# A minibinder against Pcc1, one mutation at a time

We start with a 90-residue minibinder that meets its target in two ways. Its single strand pairs with a target strand, backbone to backbone, and its fourth helix lies along a target helix. The target is the transcription factor Pcc1 from Acidilobus.

Target sequence: MIEVRVEVGDPATSASVVDSLNVDNKLTPKGVTATCQQEGSLVICKVRVKECDDPRRVLTARNTIDDLLINLRASLASIRALKGSEG

Starting design: PSDEEDRRISREILDELERRLEELERRASSGEERRYLERARRYLEEARILAEKNPQVTVRLSPEPLKSLTPALLELAAYAMFRAGARLSQ

Computed backbone of the complex, before any changes:
Amino acid sequence: MIEVRVEVGDPATSASVVDSLNVDNKLTPKGVTATCQQEGSLVICKVRVKECDDPRRVLTARNTIDDLLINLRASLASIRALKGSEG
Amino acid sequence: PSDEEDRRISREILDELERRLEELERRASSGEERRYLERARRYLEEARILAEKNPQVTVRLSPEPLKSLTPALLELAAYAMFRAGARLSQ
Repeated sequence: MIEVRVEVGDPATSASVVDSLNVDNKLTPKGVTATCQQEGSLVICKVRVKECDDPRRVLTARNTIDDLLINLRASLASIRALKGSEG
Repeated sequence: PSDEEDRRISREILDELERRLEELERRASSGEERRYLERARRYLEEARILAEKNPQVTVRLSPEPLKSLTPALLELAAYAMFRAGARLSQ
């Protein structure tokens, strides 16, 4: 299991990101699961790969990780834009 | 501070992955295995740099023994560490 942990700075942001990611994660391919949870201001996403002996499973897992990271970054960017561009 | 603890955790995981990489490099007998290991080494090199610069993103491997990683799974783990660091640190 691979666990990606991201500190996002506040619990409201982490909650919003997790909700967004879990909707997207429901469509993962067979043999790969991705679930996200918040712990305070942390976003924690867990990726499990079943039947690791299948080479196509490894490629599917790589694509799942890429999709997760793209969606996570997009969610963070969207939430930060809504909080304003104070800077 | 939690940044230094996160860097330490990332270094430990990267060190374990590099030890496994060295074991697999010594035992690799096929071009396919060598290609996985070559890519894994490049990903680990980049991931180590990113972990020092941007500790807010860490990747952990759950309790499966790292010693059971195949070349393909090692490449996957190294890719995940690199991509998480590169994608989320900007």

Every structure and every effect on binding here comes from a computer's prediction of the interface, and none is measured. Each design makes one mutation in the running best and is compared with it.

## Glu64Val

We begin in the binder's third helix, where Glu64, which grazes target Met1, becomes valine. Predicted binding is unchanged. Valine makes no lasting contact, so that light touch probably matters little.

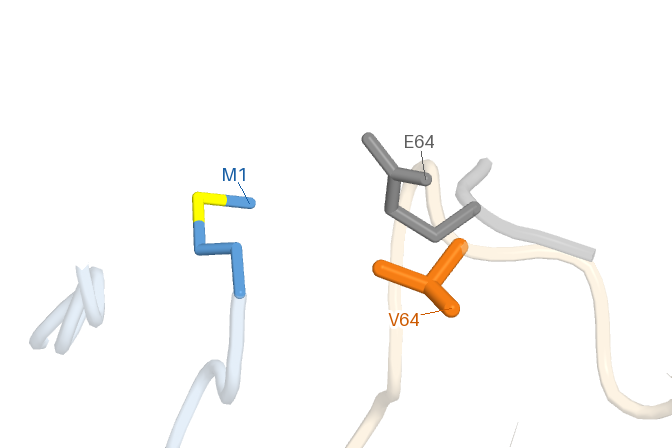
Glu64Val beside target Met1, with the old side chain gray, the new one orange and target residues blue. In every panel, a dashed line is a polar contact in that particular model; the text follows the consensus of the predictions, so the two can differ.

## Ser62Tyr

Binder Ser62, in a loop, rests against target Met1 and shares a backbone hydrogen bond with it. Tyrosine here is predicted to be neutral. It keeps both contacts and reaches target Glu3, a gain perhaps offset by packing lost elsewhere.

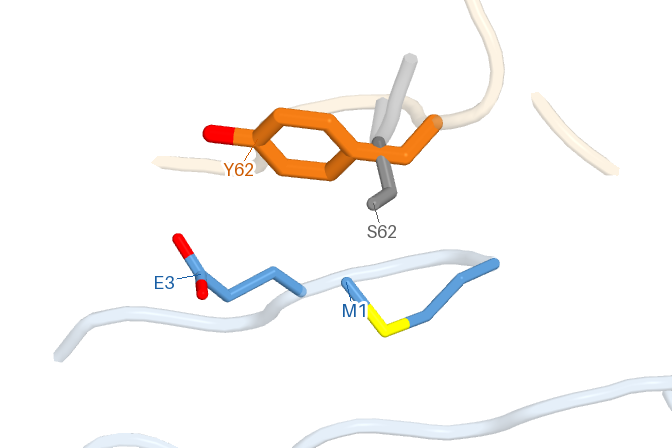
Ser62Tyr with target Met1 and Glu3.

## Leu88Tyr

On the binder's fourth helix, Leu88 nestles against target Leu69, Leu72 and Arg73. With tyrosine, the design is predicted to bind more weakly. The ring only skims those residues and target Leu76, and may be too bulky and rigid to settle among them.

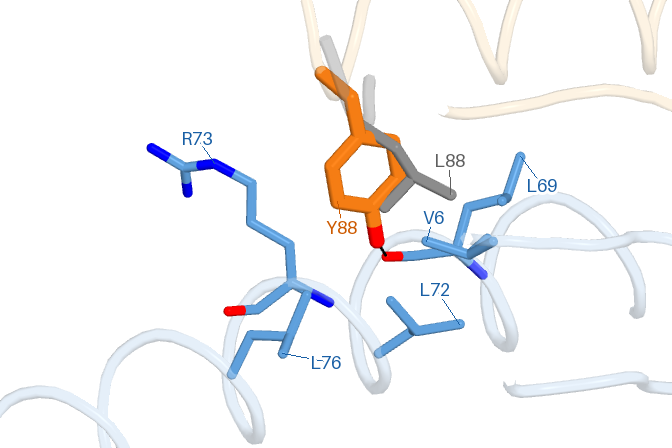
Leu88Tyr with target Leu69, Leu72, Arg73 and Leu76.

## Arg87Ile

Next door, binder Arg87 lies against target Leu69, Ile70 and Arg73, with a backbone hydrogen bond to the last. Isoleucine is expected to enhance affinity, and this design becomes the running best. The hydrogen bond goes, but the packing stays. A nonpolar side chain probably suits this greasy patch better than a positive charge beside target Arg73.

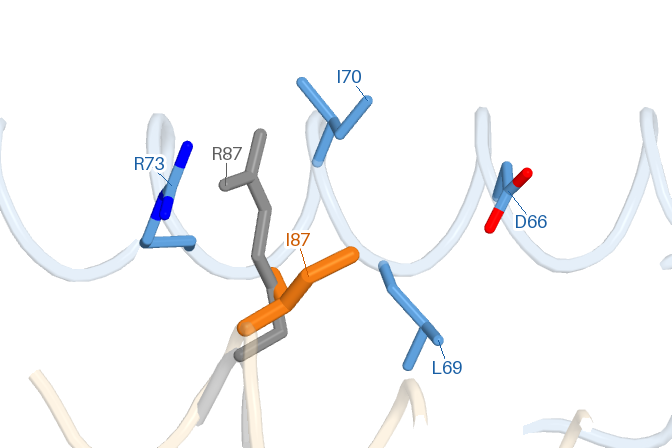
Arg87Ile with target Leu69, Ile70 and Arg73.

## Leu73Ala

Near the other end of that helix, binder Leu73 touches target Cys52. Trimming it to alanine leaves predicted binding about the same. The contact fades, which suggests it contributes little.

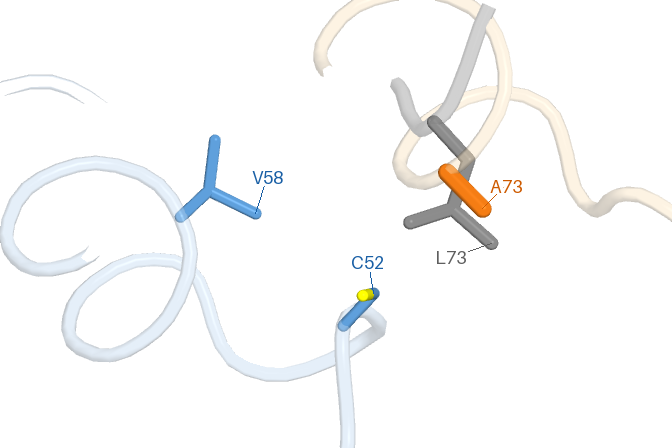
Leu73Ala with target Cys52 and Val58.

## Leu88Met

Now binder Leu88, against target Leu69, Leu72 and Arg73, becomes methionine. This is expected neither to help nor to hurt. Methionine holds the latter two, and binder Gln90 gains a hydrogen bond to target Arg73. A flexible nonpolar chain apparently fits where tyrosine struggles.

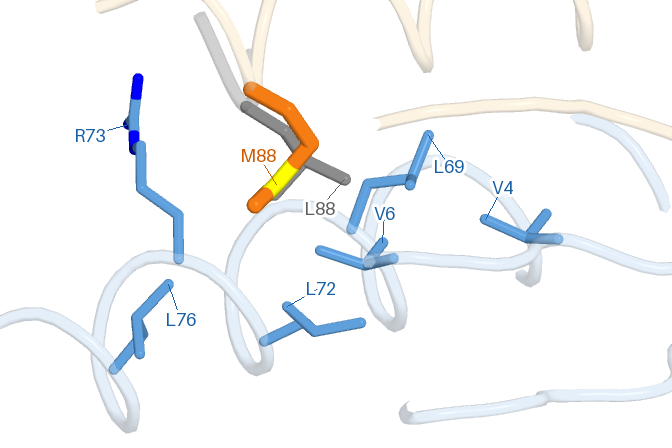
Leu88Met with target Leu69, Leu72 and Arg73.

## Thr58Ile

In the binder's strand, Thr58 pairs its backbone with that of target Arg5. Isoleucine is predicted to be beneficial, and we carry it forward. The pairing is the same, so the contacts don't explain the gain. Perhaps it helps to add nonpolar surface while keeping the branched shape that strands favor.

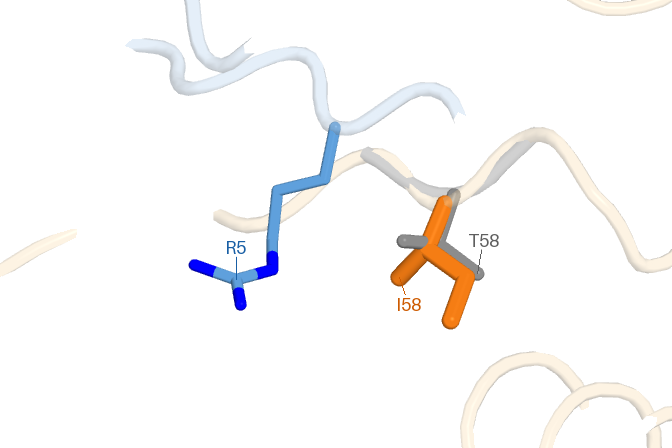
Thr58Ile with target Arg5.

## Ile58Lys

At the same position, the isoleucine paired with target Arg5 now becomes lysine. Predicted binding is reduced, so isoleucine stays. The backbone bond again survives, but lysine lacks branching and brings a positive charge near that arginine, and either could be the cost.

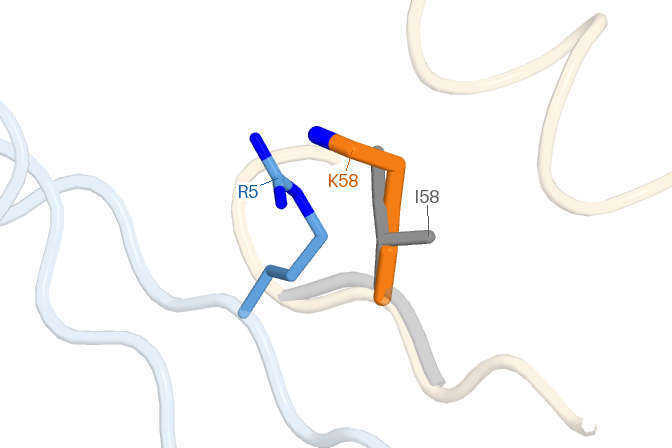
Ile58Lys with target Arg5.

## Pro65Asp

Pro65, in the binder's third helix, has no stable contact with the target. With aspartate, the design is predicted to bind more tightly and becomes the running best. Asp65 forms a hydrogen bond to the backbone of target Met1, plausibly anchoring that end of the paired strands. Elsewhere, binder Val59 regains target Val4, and binder Glu75 forms a salt bridge with target Arg62.

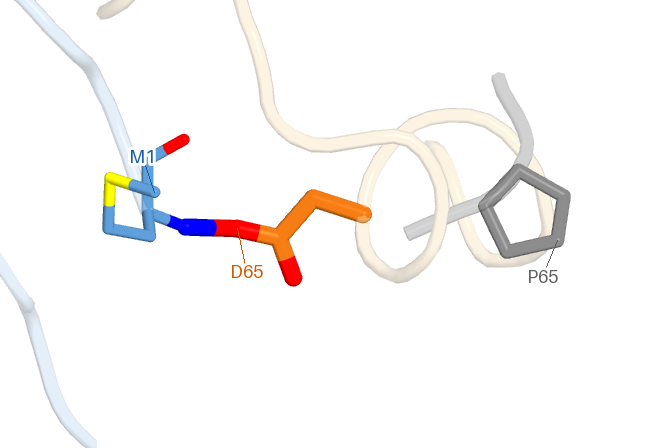
Pro65Asp with target Met1, the old binder overlaid on the new pose.

## Ala84Phe

Back on the fourth helix, binder Ala84 sits against target Leu69. Phenylalanine is expected to hurt binding. The ring reaches target Val4, Ile65, Leu68, Leu69 and Leu72, but look at its neighbors: binder Ile87 loses target Ile70, and binder Leu88 loses target Leu69 and Leu72. The ring seems to win its contacts at their expense.

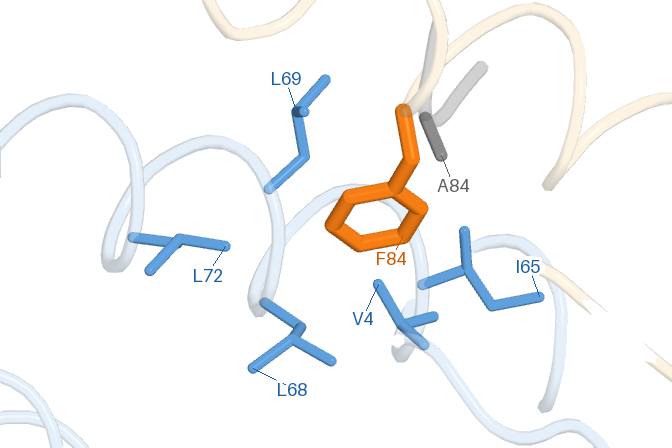
Ala84Phe with target Val4, Ile65, Leu68, Leu69 and Leu72.

## Thr70Arg

Binder Thr70, a loop residue with no regular partner on the target, becomes arginine. The mutation is predicted to be neutral. Arginine just brushes target Asp53, probably too loosely for the opposite charges to count.

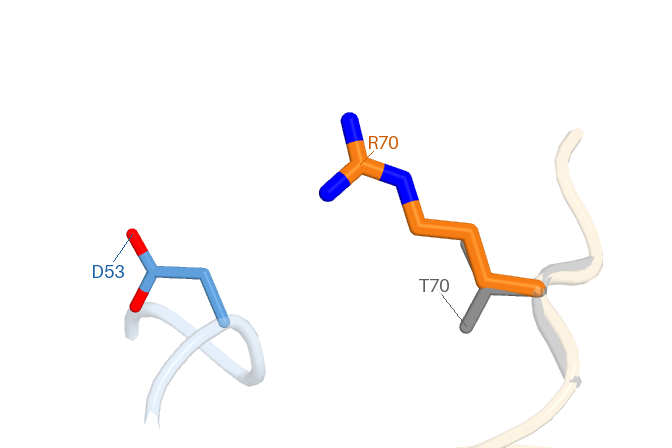
Thr70Arg with target Asp53.

## Ile87Leu

Binder Ile87 covers target Leu69, Ile70 and Arg73. Swapping in leucine leaves predicted binding unchanged. Leucine retains only target Leu69, so the advantage over arginine may owe more to nonpolar character than to exact fit.

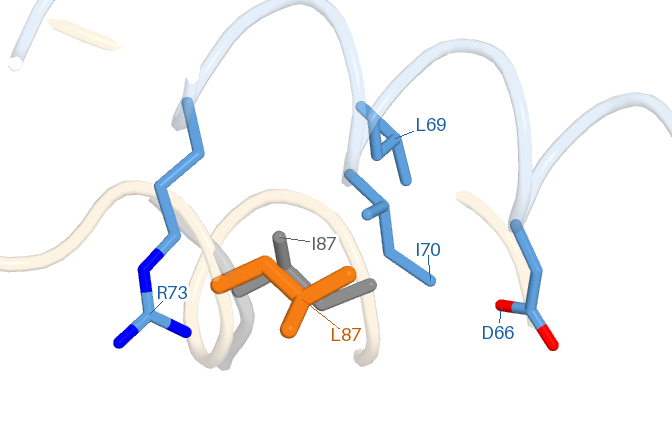
Ile87Leu with target Leu69, Ile70 and Arg73.

## Tyr36Asn

In the binder's second helix, Tyr36 lightly touches target Pro55 and Val58. Asparagine has no clear effect on expected affinity. Those touches vanish, as does the salt bridge from binder Glu75 to target Arg62, so neither looks essential.

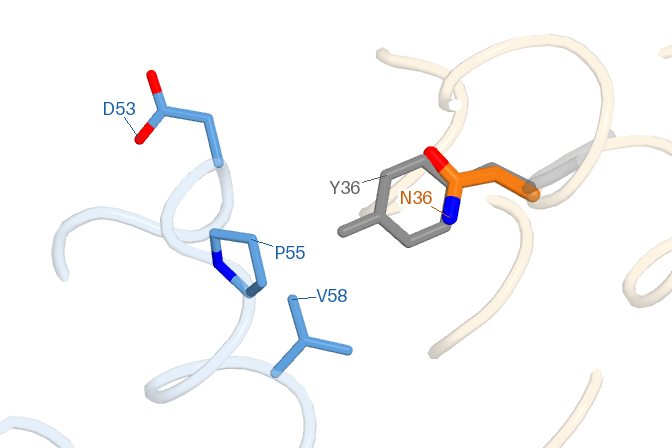
Tyr36Asn with target Pro55 and Val58.

## Asp6Glu

From the first helix, binder Asp6 makes a salt bridge with target Arg5. Lengthening it to glutamate is predicted to be neutral. The bridge gives way to a close approach to the like-charged target Glu7. We might expect a penalty, and the contacts don't explain its absence.

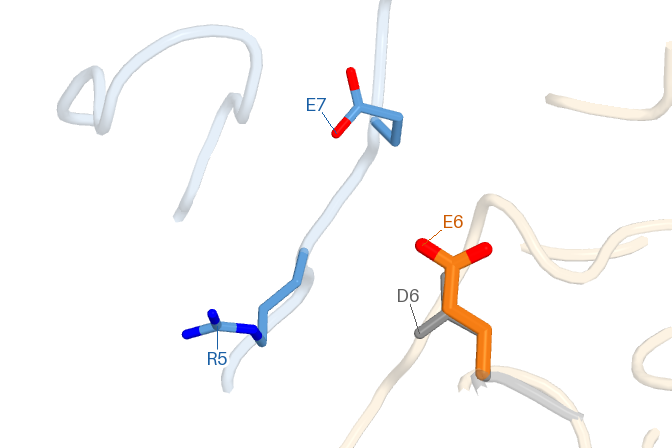
Asp6Glu with target Arg5 and Glu7.

## Leu73Met

We return to binder Leu73, against target Cys52, and make it methionine. Predicted binding holds level. Methionine keeps the contact, and taken with alanine, this suggests a tolerant position.

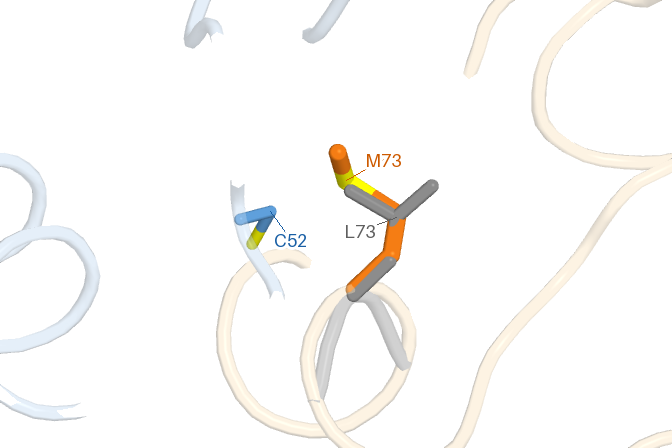
Leu73Met with target Cys52.

## Val57Glu

In the running best, binder Val57 makes only glancing contact with target Arg5. Glutamate is predicted to be deleterious. It grazes target Arg5 and Val6, so the contacts say little. A charge may sit poorly beside the target's valine, and glutamate is also less inclined to form a strand.

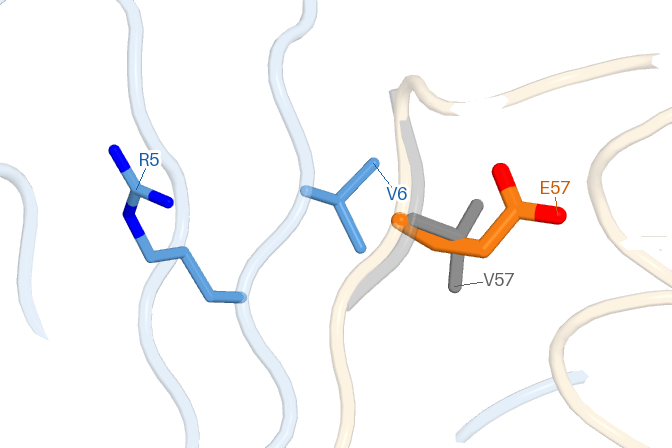
Val57Glu with target Arg5 and Val6.

## Arg39Leu

Binder Arg39, in the second helix, sits near another positive charge, target Arg62. With leucine, expected affinity is about the same. Leucine finds no lasting contact, and any repulsion it removes is probably mild.

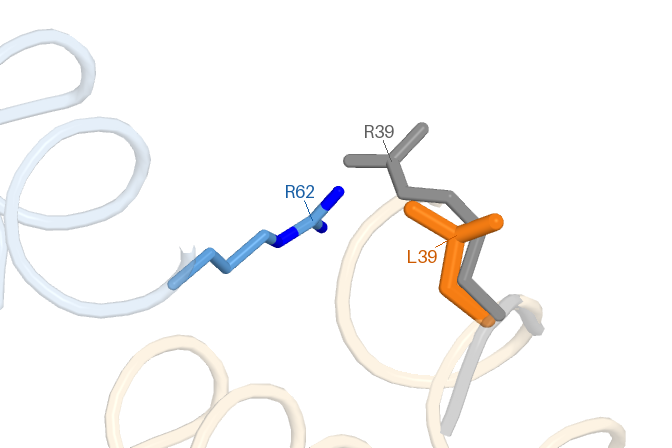
Arg39Leu with target Arg62.

## Leu76Asp

The binder's Leu76, on the fourth helix, is tucked among target Ile2, Ala61, Arg62 and Ile65. Aspartate is expected to reduce affinity. It makes a salt bridge with target Arg62 but gives up the packing, and binder Leu73 loses target Cys52. The ion pair probably cannot repay putting a charge in a largely nonpolar pocket.

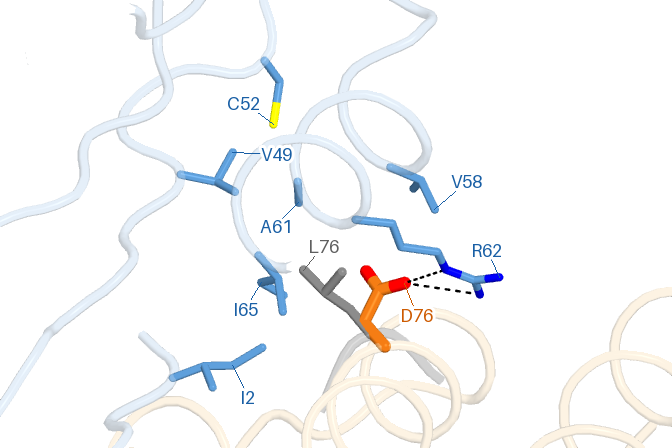
Leu76Asp with target Ile2, Ala61, Arg62 and Ile65.

## Arg87Ile, Thr58Ile and Pro65Asp together

The overall best design carries these three mutations. Its predicted binding is greatly improved over the start, and its interface is modelled with confidence.

Final design: PSDEEDRRISREILDELERRLEELERRASSGEERRYLERARRYLEEARILAEKNPQVIVRLSPEDLKSLTPALLELAAYAMFRAGAILSQ

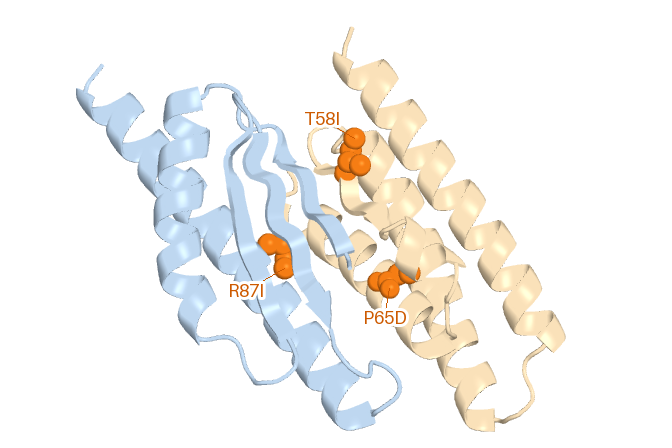
The final complex, with the target pale blue, the binder pale orange and the side chains from Arg87Ile, Thr58Ile and Pro65Asp as orange spheres.

So what does this target want? The predictions favor backbone pairing from binder residues 56, 58, 60 and 62 to target Glu7, Arg5, Glu3 and Met1. They prefer branched, nonpolar side chains at binder positions 57 and 58, and an aspartate at 65 to reach the backbone of target Met1.

Along the binder's fourth helix, they favor leucine at 76, a small residue at 84, isoleucine or leucine at 87, and leucine or methionine at 88. Binder Tyr79 and Arg83 make polar contacts with target Asp66, though no mutation tests them.

The predictions argue against aspartate at binder position 76, glutamate at 57, lysine at 58, arginine at 87 and the aromatic rings tried at 84 and 88. Above all, they favor meeting the target's nonpolar surface with nonpolar side chains that leave their neighbors room to pack.